The starting design is a nanobody that lies across a helical face of an Hpt domain-containing protein from an unclassified Psychrosphaera, using its three CDR loops and part of its framework.

Target: MMGEETLLKELLALFIEQTRLEIEGLFELLEQKDFIQISHVCHALKGAASNIGANKLNAICFKLELASGSTDISNCLELMQELNDEYVAFKSAIEHELK

Starting nanobody: QVQLQESGGGLVQAGGSLRLSCAASGTIPSSYLMGWYRQAPGKEREFVATIFSSGLTIYADSVKGRFTISRDNAKNTVYLQMNSLKPEDTAVYYCAVLPITGFLKKYWGQGTQVTVSS

In silico complex, binder last:
């Protein structure tokens, strides 16, 4: 059985990689104006962020899910860019914390 | 590695027009968004307009109907036509490109000053 610190690092690495792919997908979905799929991706990412305690990411996903429901493309884009910025900050902070 | 060169800023009277240009060089990915942001003194940088590699354009509400973003694919250059300028449009305007595959790293230009006098 791996130690708790090793398991946490693996879970965070998986979260970081999956979140990157989902953010890439969100920009593609916005180009297609597929707000239903944007909402589904945001809902899943919100849950994943909550599970690992990534509260700022969770909060942005919540807002983006709401914006997708109102089909507000301009607000969705701004929130997707905020999500991207926060993801980069989160990744940096996690890598620093685990040293 | 993307390098961005901005031009076209300056001083203009309210109601006037300016056209900003942003030339991209280096390795340009196939999927990206490229656009304009601005930062007025004492304020945070805010979104102005973007164009996706697909051609989709999105504008901030504050500039809709006055600003137009366009792209010349042959020159890898994005333009921002700013009409009916207001003093509140005064800011440093930054070009940025975000490749939407890979590392999700945004690349920024150096900024160009736009000053709108009343």

Numbering is sequential along each chain, not by antibody convention. All structures and changes in binding here are predicted, not measured.

The binder's Leu33, Leu98 and Ile100 gather around target Phe27, while its Phe47, Thr50, Phe52 and Ile58 cover target Leu77. In CDR2, Phe52, Ser54 and Leu56 meet target Glu31. In CDR3, the Gly102 backbone hydrogen-bonds to target Arg20 and Glu24, and Leu104 lies against target Arg20, Ile23, Glu24 and Asn84. Binder Tyr37 and Lys106 hydrogen-bond to target Gln81. Each step swaps binder residues in the baseline, the best design so far.

We begin with leucine 33 to phenylalanine, serine 54 to phenylalanine and leucine 98 to isoleucine. The complex is predicted to be far weaker than the baseline's, and has no reliable pose. Reshaping both leucines may spoil the fit around target Phe27, and Phe54 has no hydroxyl to offer Glu31.

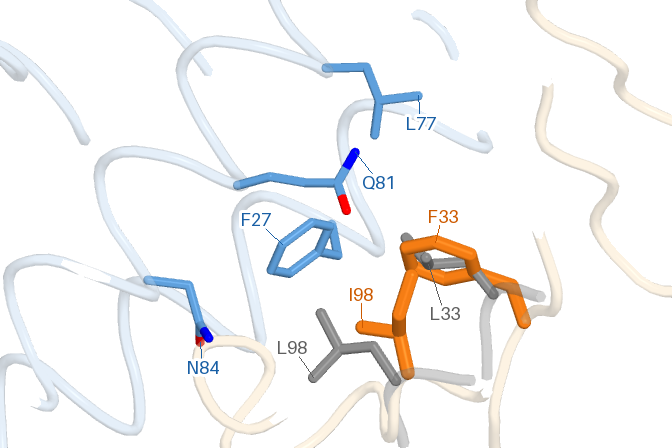
Leucine 33 to phenylalanine and leucine 98 to isoleucine, overlaid on the baseline pose near target Phe27, with old side chains gray, new ones orange and target residues blue. Here and below, any dashes link polar atoms that lie close in one sampled model; the discussion ignores those that don't recur across predictions.

The binder bearing leucine 56 to serine and threonine 101 to valine is expected to stick far worse. The short serine only grazes target Glu31, and Val101 remains marginal near Glu24. The binder also shifts, taking Phe52 off target Leu77, Ile58 off Ser74 and Leu98 off Phe27, which may matter more than either local change.

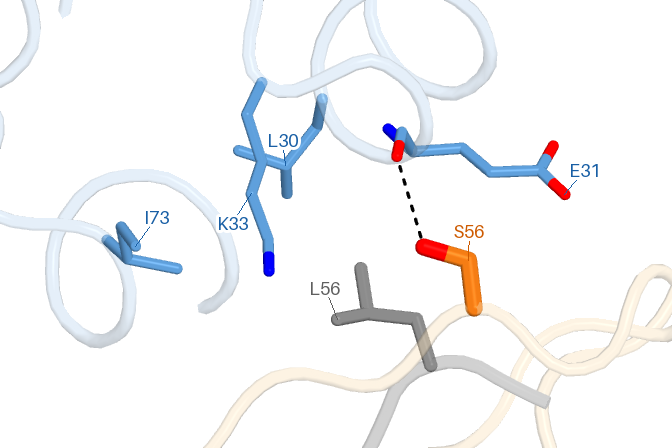
Leucine 56 to serine near target Leu30, Glu31 and Ile73.

With leucine 33 to methionine, isoleucine 100 to lysine and glycine 102 to asparagine in place, modelled engagement is far worse. Met33 keeps target Phe27 and reaches Leu77, but Lys100 and Asn102 hold nothing steadily. CDR3 thus loses both a hydrophobic contact with Phe27 and its backbone bonds to Arg20 and Glu24, a plausible cause.

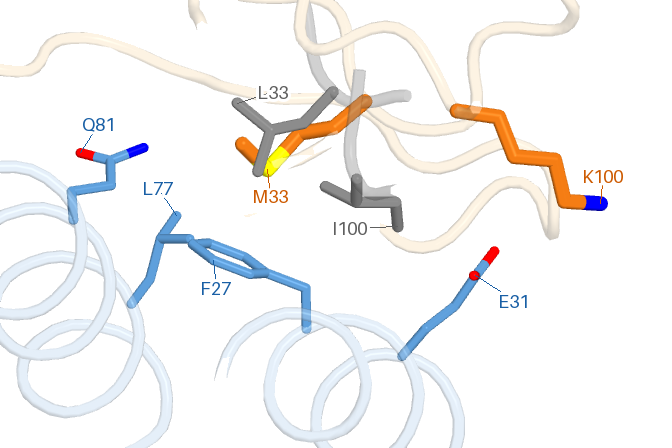
Leucine 33 to methionine and isoleucine 100 to lysine around target Phe27 and Leu77.

Modelling leucine 33 to phenylalanine with phenylalanine 52 to tyrosine suggests much poorer binding. No trustworthy pose emerges. Both swaps add bulk where the binder already fits against target Phe27, Glu31 and Leu77, so crowding is possible.

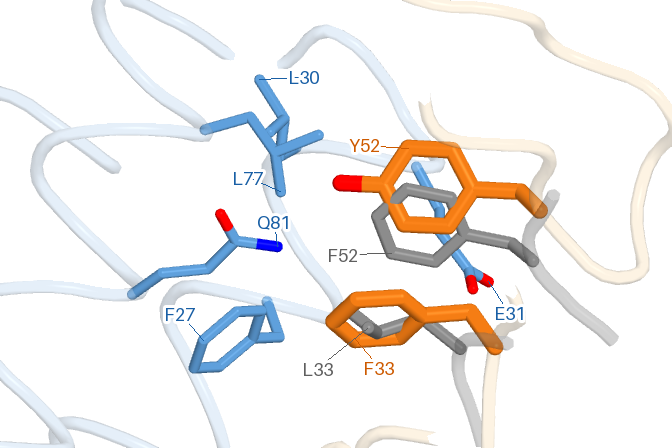
Phenylalanine 52 to tyrosine and leucine 33 to phenylalanine near target Phe27, Glu31 and Leu77.

Next come phenylalanine 52 to arginine and lysine 106 to glutamine, and predicted binding worsens sharply. Arginine could in principle pair with target Glu31, but it replaces a ring that also covers hydrophobic Leu77. Gln106 drops the charge from the partner of target Gln81. The placement is too uncertain to say which matters.

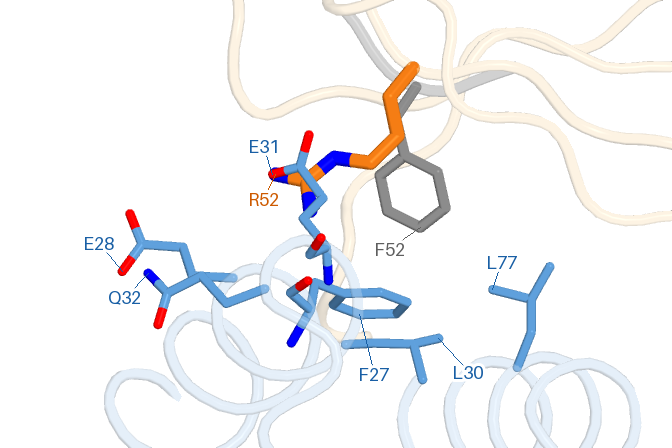
Phenylalanine 52 to arginine, overlaid on the baseline pose near target Glu31 and Leu77.

Swapping phenylalanine 52 to valine and isoleucine 58 to leucine produces far looser computed binding, with no dependable pose. Both original residues touch target Leu77, and Ile58 also covers Ile73 and Ser74. The replacements are still hydrophobic, so size and shape probably count here too.

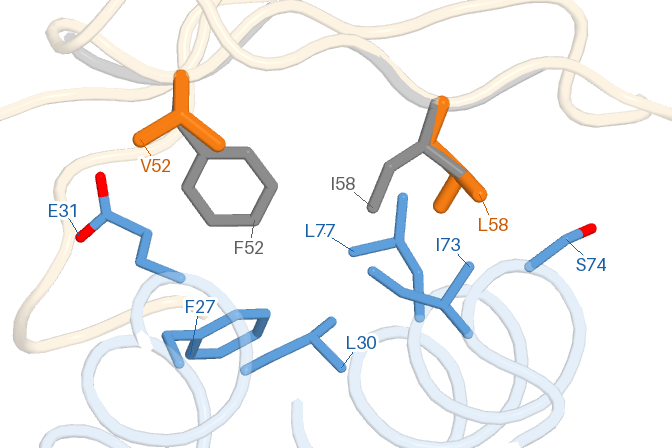
Isoleucine 58 to leucine and phenylalanine 52 to valine, overlaid on the baseline pose near target Ile73, Ser74 and Leu77.

The variant with tyrosine 59 to phenylalanine, leucine 98 to phenylalanine and glycine 102 to serine is predicted to form a far weaker complex. Its position is unresolved. Tyr59 bonds to target Ser74 through its backbone, which phenylalanine retains, so I would look first at the added bulk against Phe27 or the loss of glycine's flexibility.

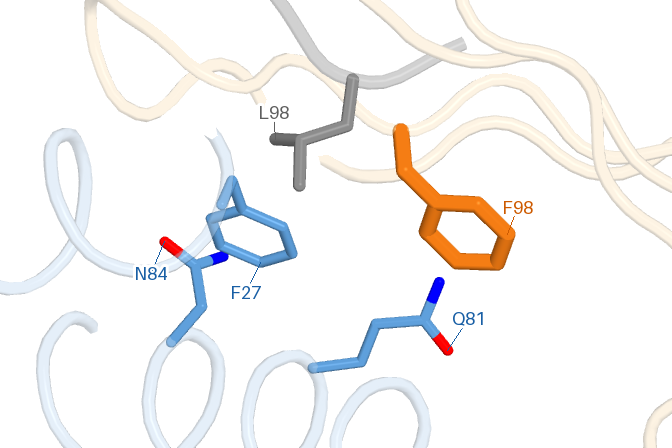
Leucine 98 to phenylalanine near target Phe27, Gln81 and Asn84.

A binder carrying serine 54 to tryptophan and glycine 102 to glutamine is expected to hold on far worse, and cannot be placed reliably. Both swaps put large side chains where small residues made hydrogen bonds, to target Glu31 and to Arg20 and Glu24 respectively. There may be too little room.

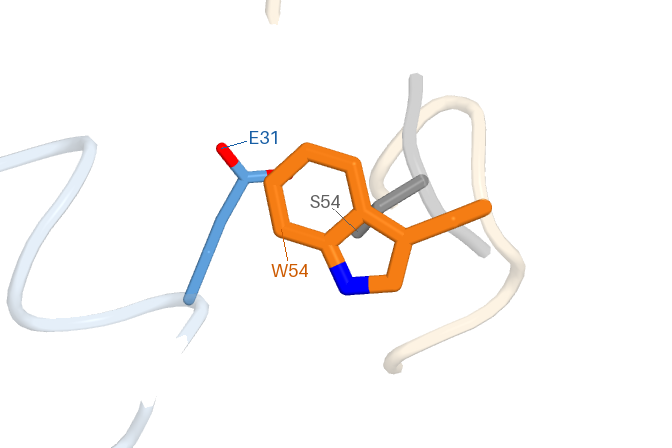
Serine 54 to tryptophan, overlaid on the baseline pose beside target Glu31.

With threonine 50 to asparagine, phenylalanine 52 to leucine and lysine 106 to alanine, the target is engaged far worse in the prediction. Again there is no credible pose. The first two swaps make the cover over target Leu77 more polar and smaller, and alanine cannot replace the lysine's hydrogen bond to Gln81.

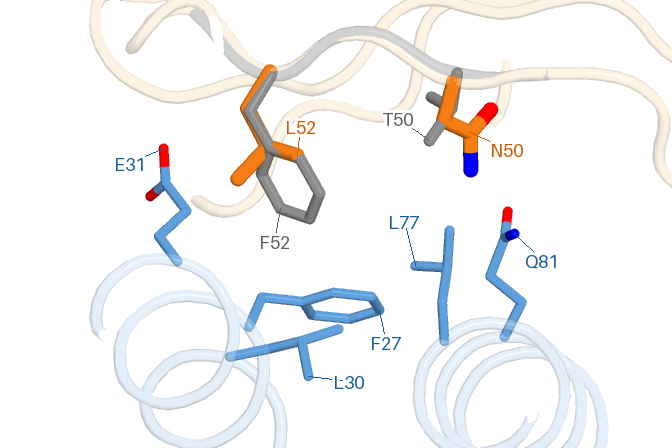
Phenylalanine 52 to leucine and threonine 50 to asparagine, overlaid on the baseline pose near target Glu31 and Leu77.

Modelling serine 31 to arginine, leucine 56 to serine and threonine 57 to proline suggests better binding, and this becomes the baseline. Ser31 had no lasting contact, whereas Arg31 forms salt bridges with target Glu28 and Glu31. Ser56 again only grazes Glu31, position 57 stays out of contact, and Thr50 and Phe52 slip off Leu77. The charge pairing is the likeliest source of the gain, though it is not tested alone.

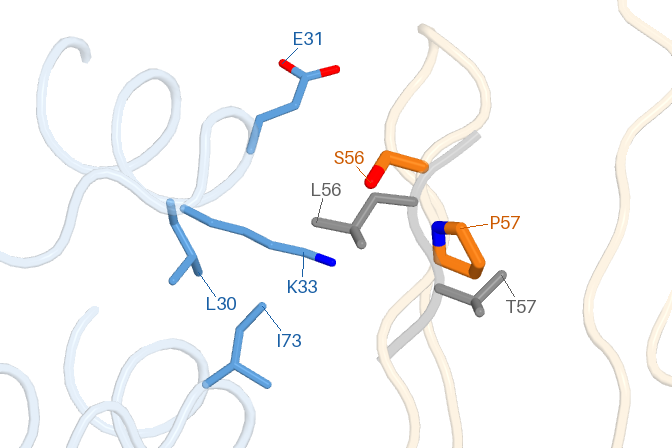
Leucine 56 to serine and threonine 57 to proline near target Leu30, Glu31 and Ile73.

For proline 99 to asparagine, threonine 101 to valine and lysine 106 to arginine, predicted binding worsens. Arg106 trades the hydrogen bond to target Gln81 for a salt bridge with Asp85, while positions 99 and 101 still contribute little directly. The contacts do not clearly explain the drop; perhaps Pro99 helps hold CDR3 in shape.

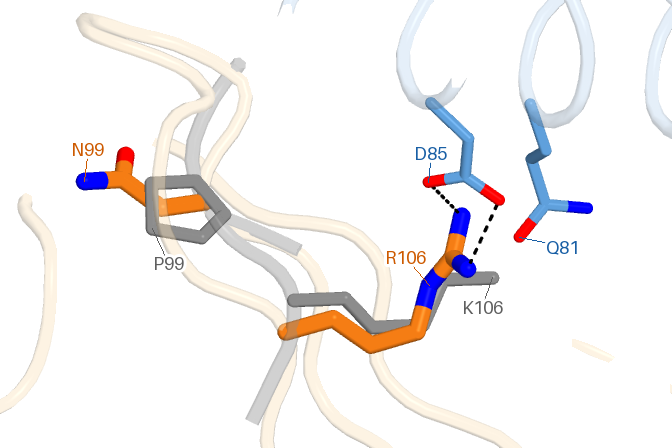
Lysine 106 to arginine and proline 99 to asparagine, with target Gln81 and Asp85.

Changing proline 57 to alanine, leucine 104 to glycine and lysine 106 to arginine produces looser computed binding. Ala57 stays clear of the target, and Arg106 engages both Gln81 and Asp85. But Gly104 gives up the leucine's packing on target Ile23 and Asn84 and its backbone bond to Asn84, and Gly102 lets go of Glu24. Those losses probably outweigh the arginine and some new contacts around target Leu77.

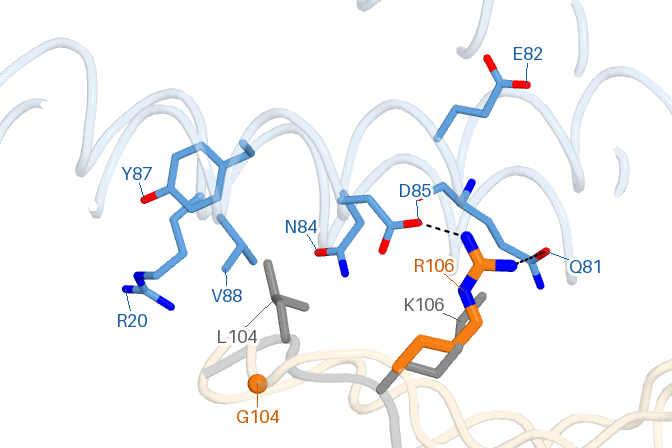
Leucine 104 to glycine and lysine 106 to arginine near target Gln81, Asn84 and Asp85.

The complex with phenylalanine 103 to asparagine and lysine 106 to arginine is predicted to be tighter, and both swaps carry forward. Position 103 only brushes target Val88 before and after. Arg106 keeps the bond to Gln81 and adds a salt bridge to Asp85, as its broad guanidinium group allows. That may explain the gain, with Pro99 and Leu104 intact this time, but Asn103 could share the credit.

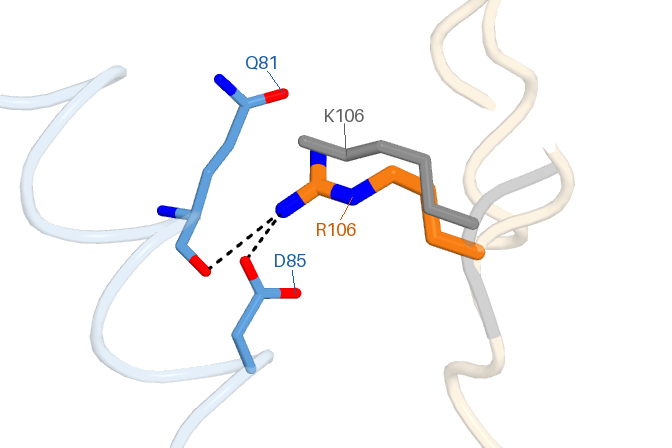
Lysine 106 to arginine beside target Gln81 and Asp85.

The binder bearing tyrosine 32 to asparagine, threonine 101 to valine and lysine 105 to arginine is expected to stick about as well as the baseline, which stays. Position 32 remains out of contact, valine rests on target Glu24 much as the similarly shaped threonine does, and Arg105 merely skims Val88. Since Val101 and Ser56 are accommodated here, the large loss when they first appeared together seems to depend on context.

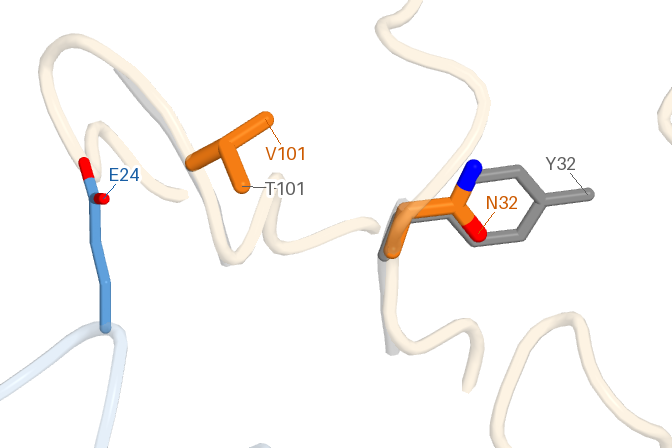
Threonine 101 to valine and tyrosine 32 to asparagine, with target Glu24.

With serine 54 to arginine and arginine 106 to serine in place, modelled engagement is worse. Arg54 loses the serine's hydrogen bond to target Glu31 and forms no salt bridge, so a nearby opposite charge is apparently not enough. Ser106 gives up the bonds to Gln81 and Asp85, probably for lack of reach and charge.

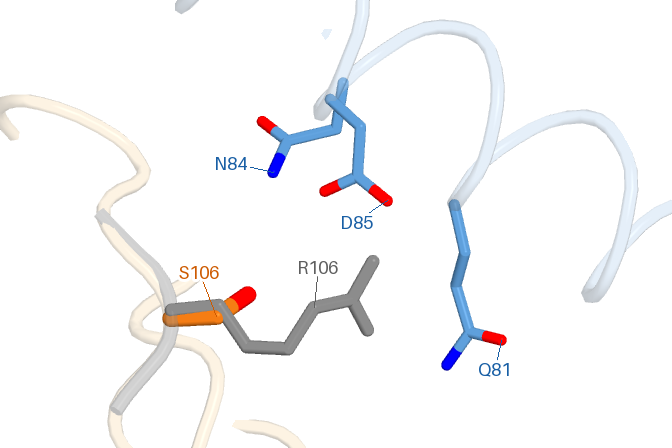
Arginine 106 to serine near target Gln81, Asn84 and Asp85.

Modelling leucine 104 to arginine with arginine 106 to asparagine suggests much poorer binding. Leu104 lay against target Arg20, Ile23, Asn84 and Tyr87, whereas Arg104 hardly meets Asn84 and may be repelled by Arg20. Asn106 only grazes Asp85. Leu98 also leaves target Phe27 and Gly102 leaves Glu24, as though CDR3 is loosening as a whole.

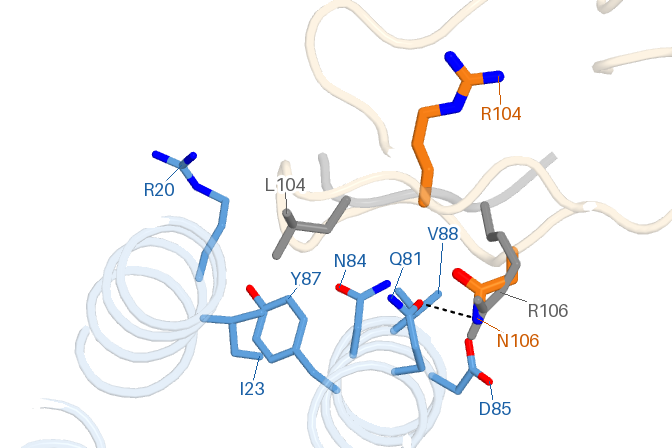
Leucine 104 to arginine and arginine 106 to asparagine near target Arg20, Ile23, Asn84, Asp85 and Tyr87.

The best design overall carries serine 31 to arginine, leucine 56 to serine, threonine 57 to proline, phenylalanine 103 to asparagine and lysine 106 to arginine. It is predicted to bind better than the start, with moderate confidence in the interface.

Final nanobody: QVQLQESGGGLVQAGGSLRLSCAASGTIPSRYLMGWYRQAPGKEREFVATIFSSGSPIYADSVKGRFTISRDNAKNTVYLQMNSLKPEDTAVYYCAVLPITGNLKRYWGQGTQVTVSS

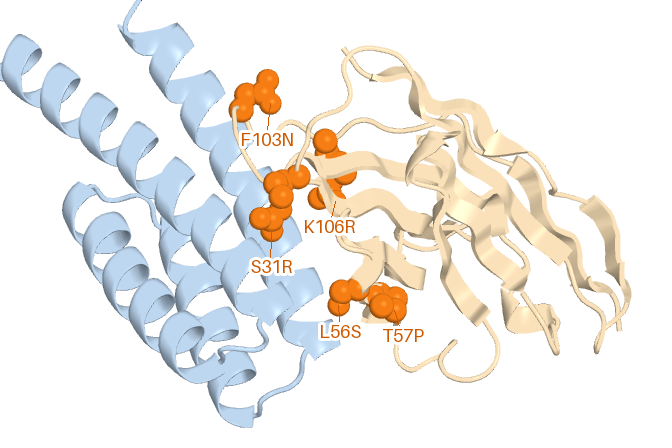
The final complex, with the target pale blue, the binder pale orange and side chains that differ from the start as orange spheres.

For this target, the predictions favor a close-fitting hydrophobic centre with positive charges at its edges. On the binder, that means aliphatic Leu33, Leu98 and Ile100 around target Phe27; Phe47, Thr50 and Ile58 over target Leu77; and Leu104 against target Ile23, Asn84 and Tyr87. They favor Phe52 and a small hydrogen-bonding Ser54 at target Glu31, Gly102 presenting its backbone to Glu24, and Tyr37 bonded to Gln81. Arginine suits position 31, facing target Glu28 and Glu31, and position 106, facing Gln81 and Asp85.

The predictions argue against added bulk or charge around target Phe27, replacing binder Phe52 or Gly102, enlarging Ser54, making position 104 tiny or charged, and shortening position 106. Because the swaps always come in groups, these preferences are inferred from recurring patterns, and none is established for a single residue.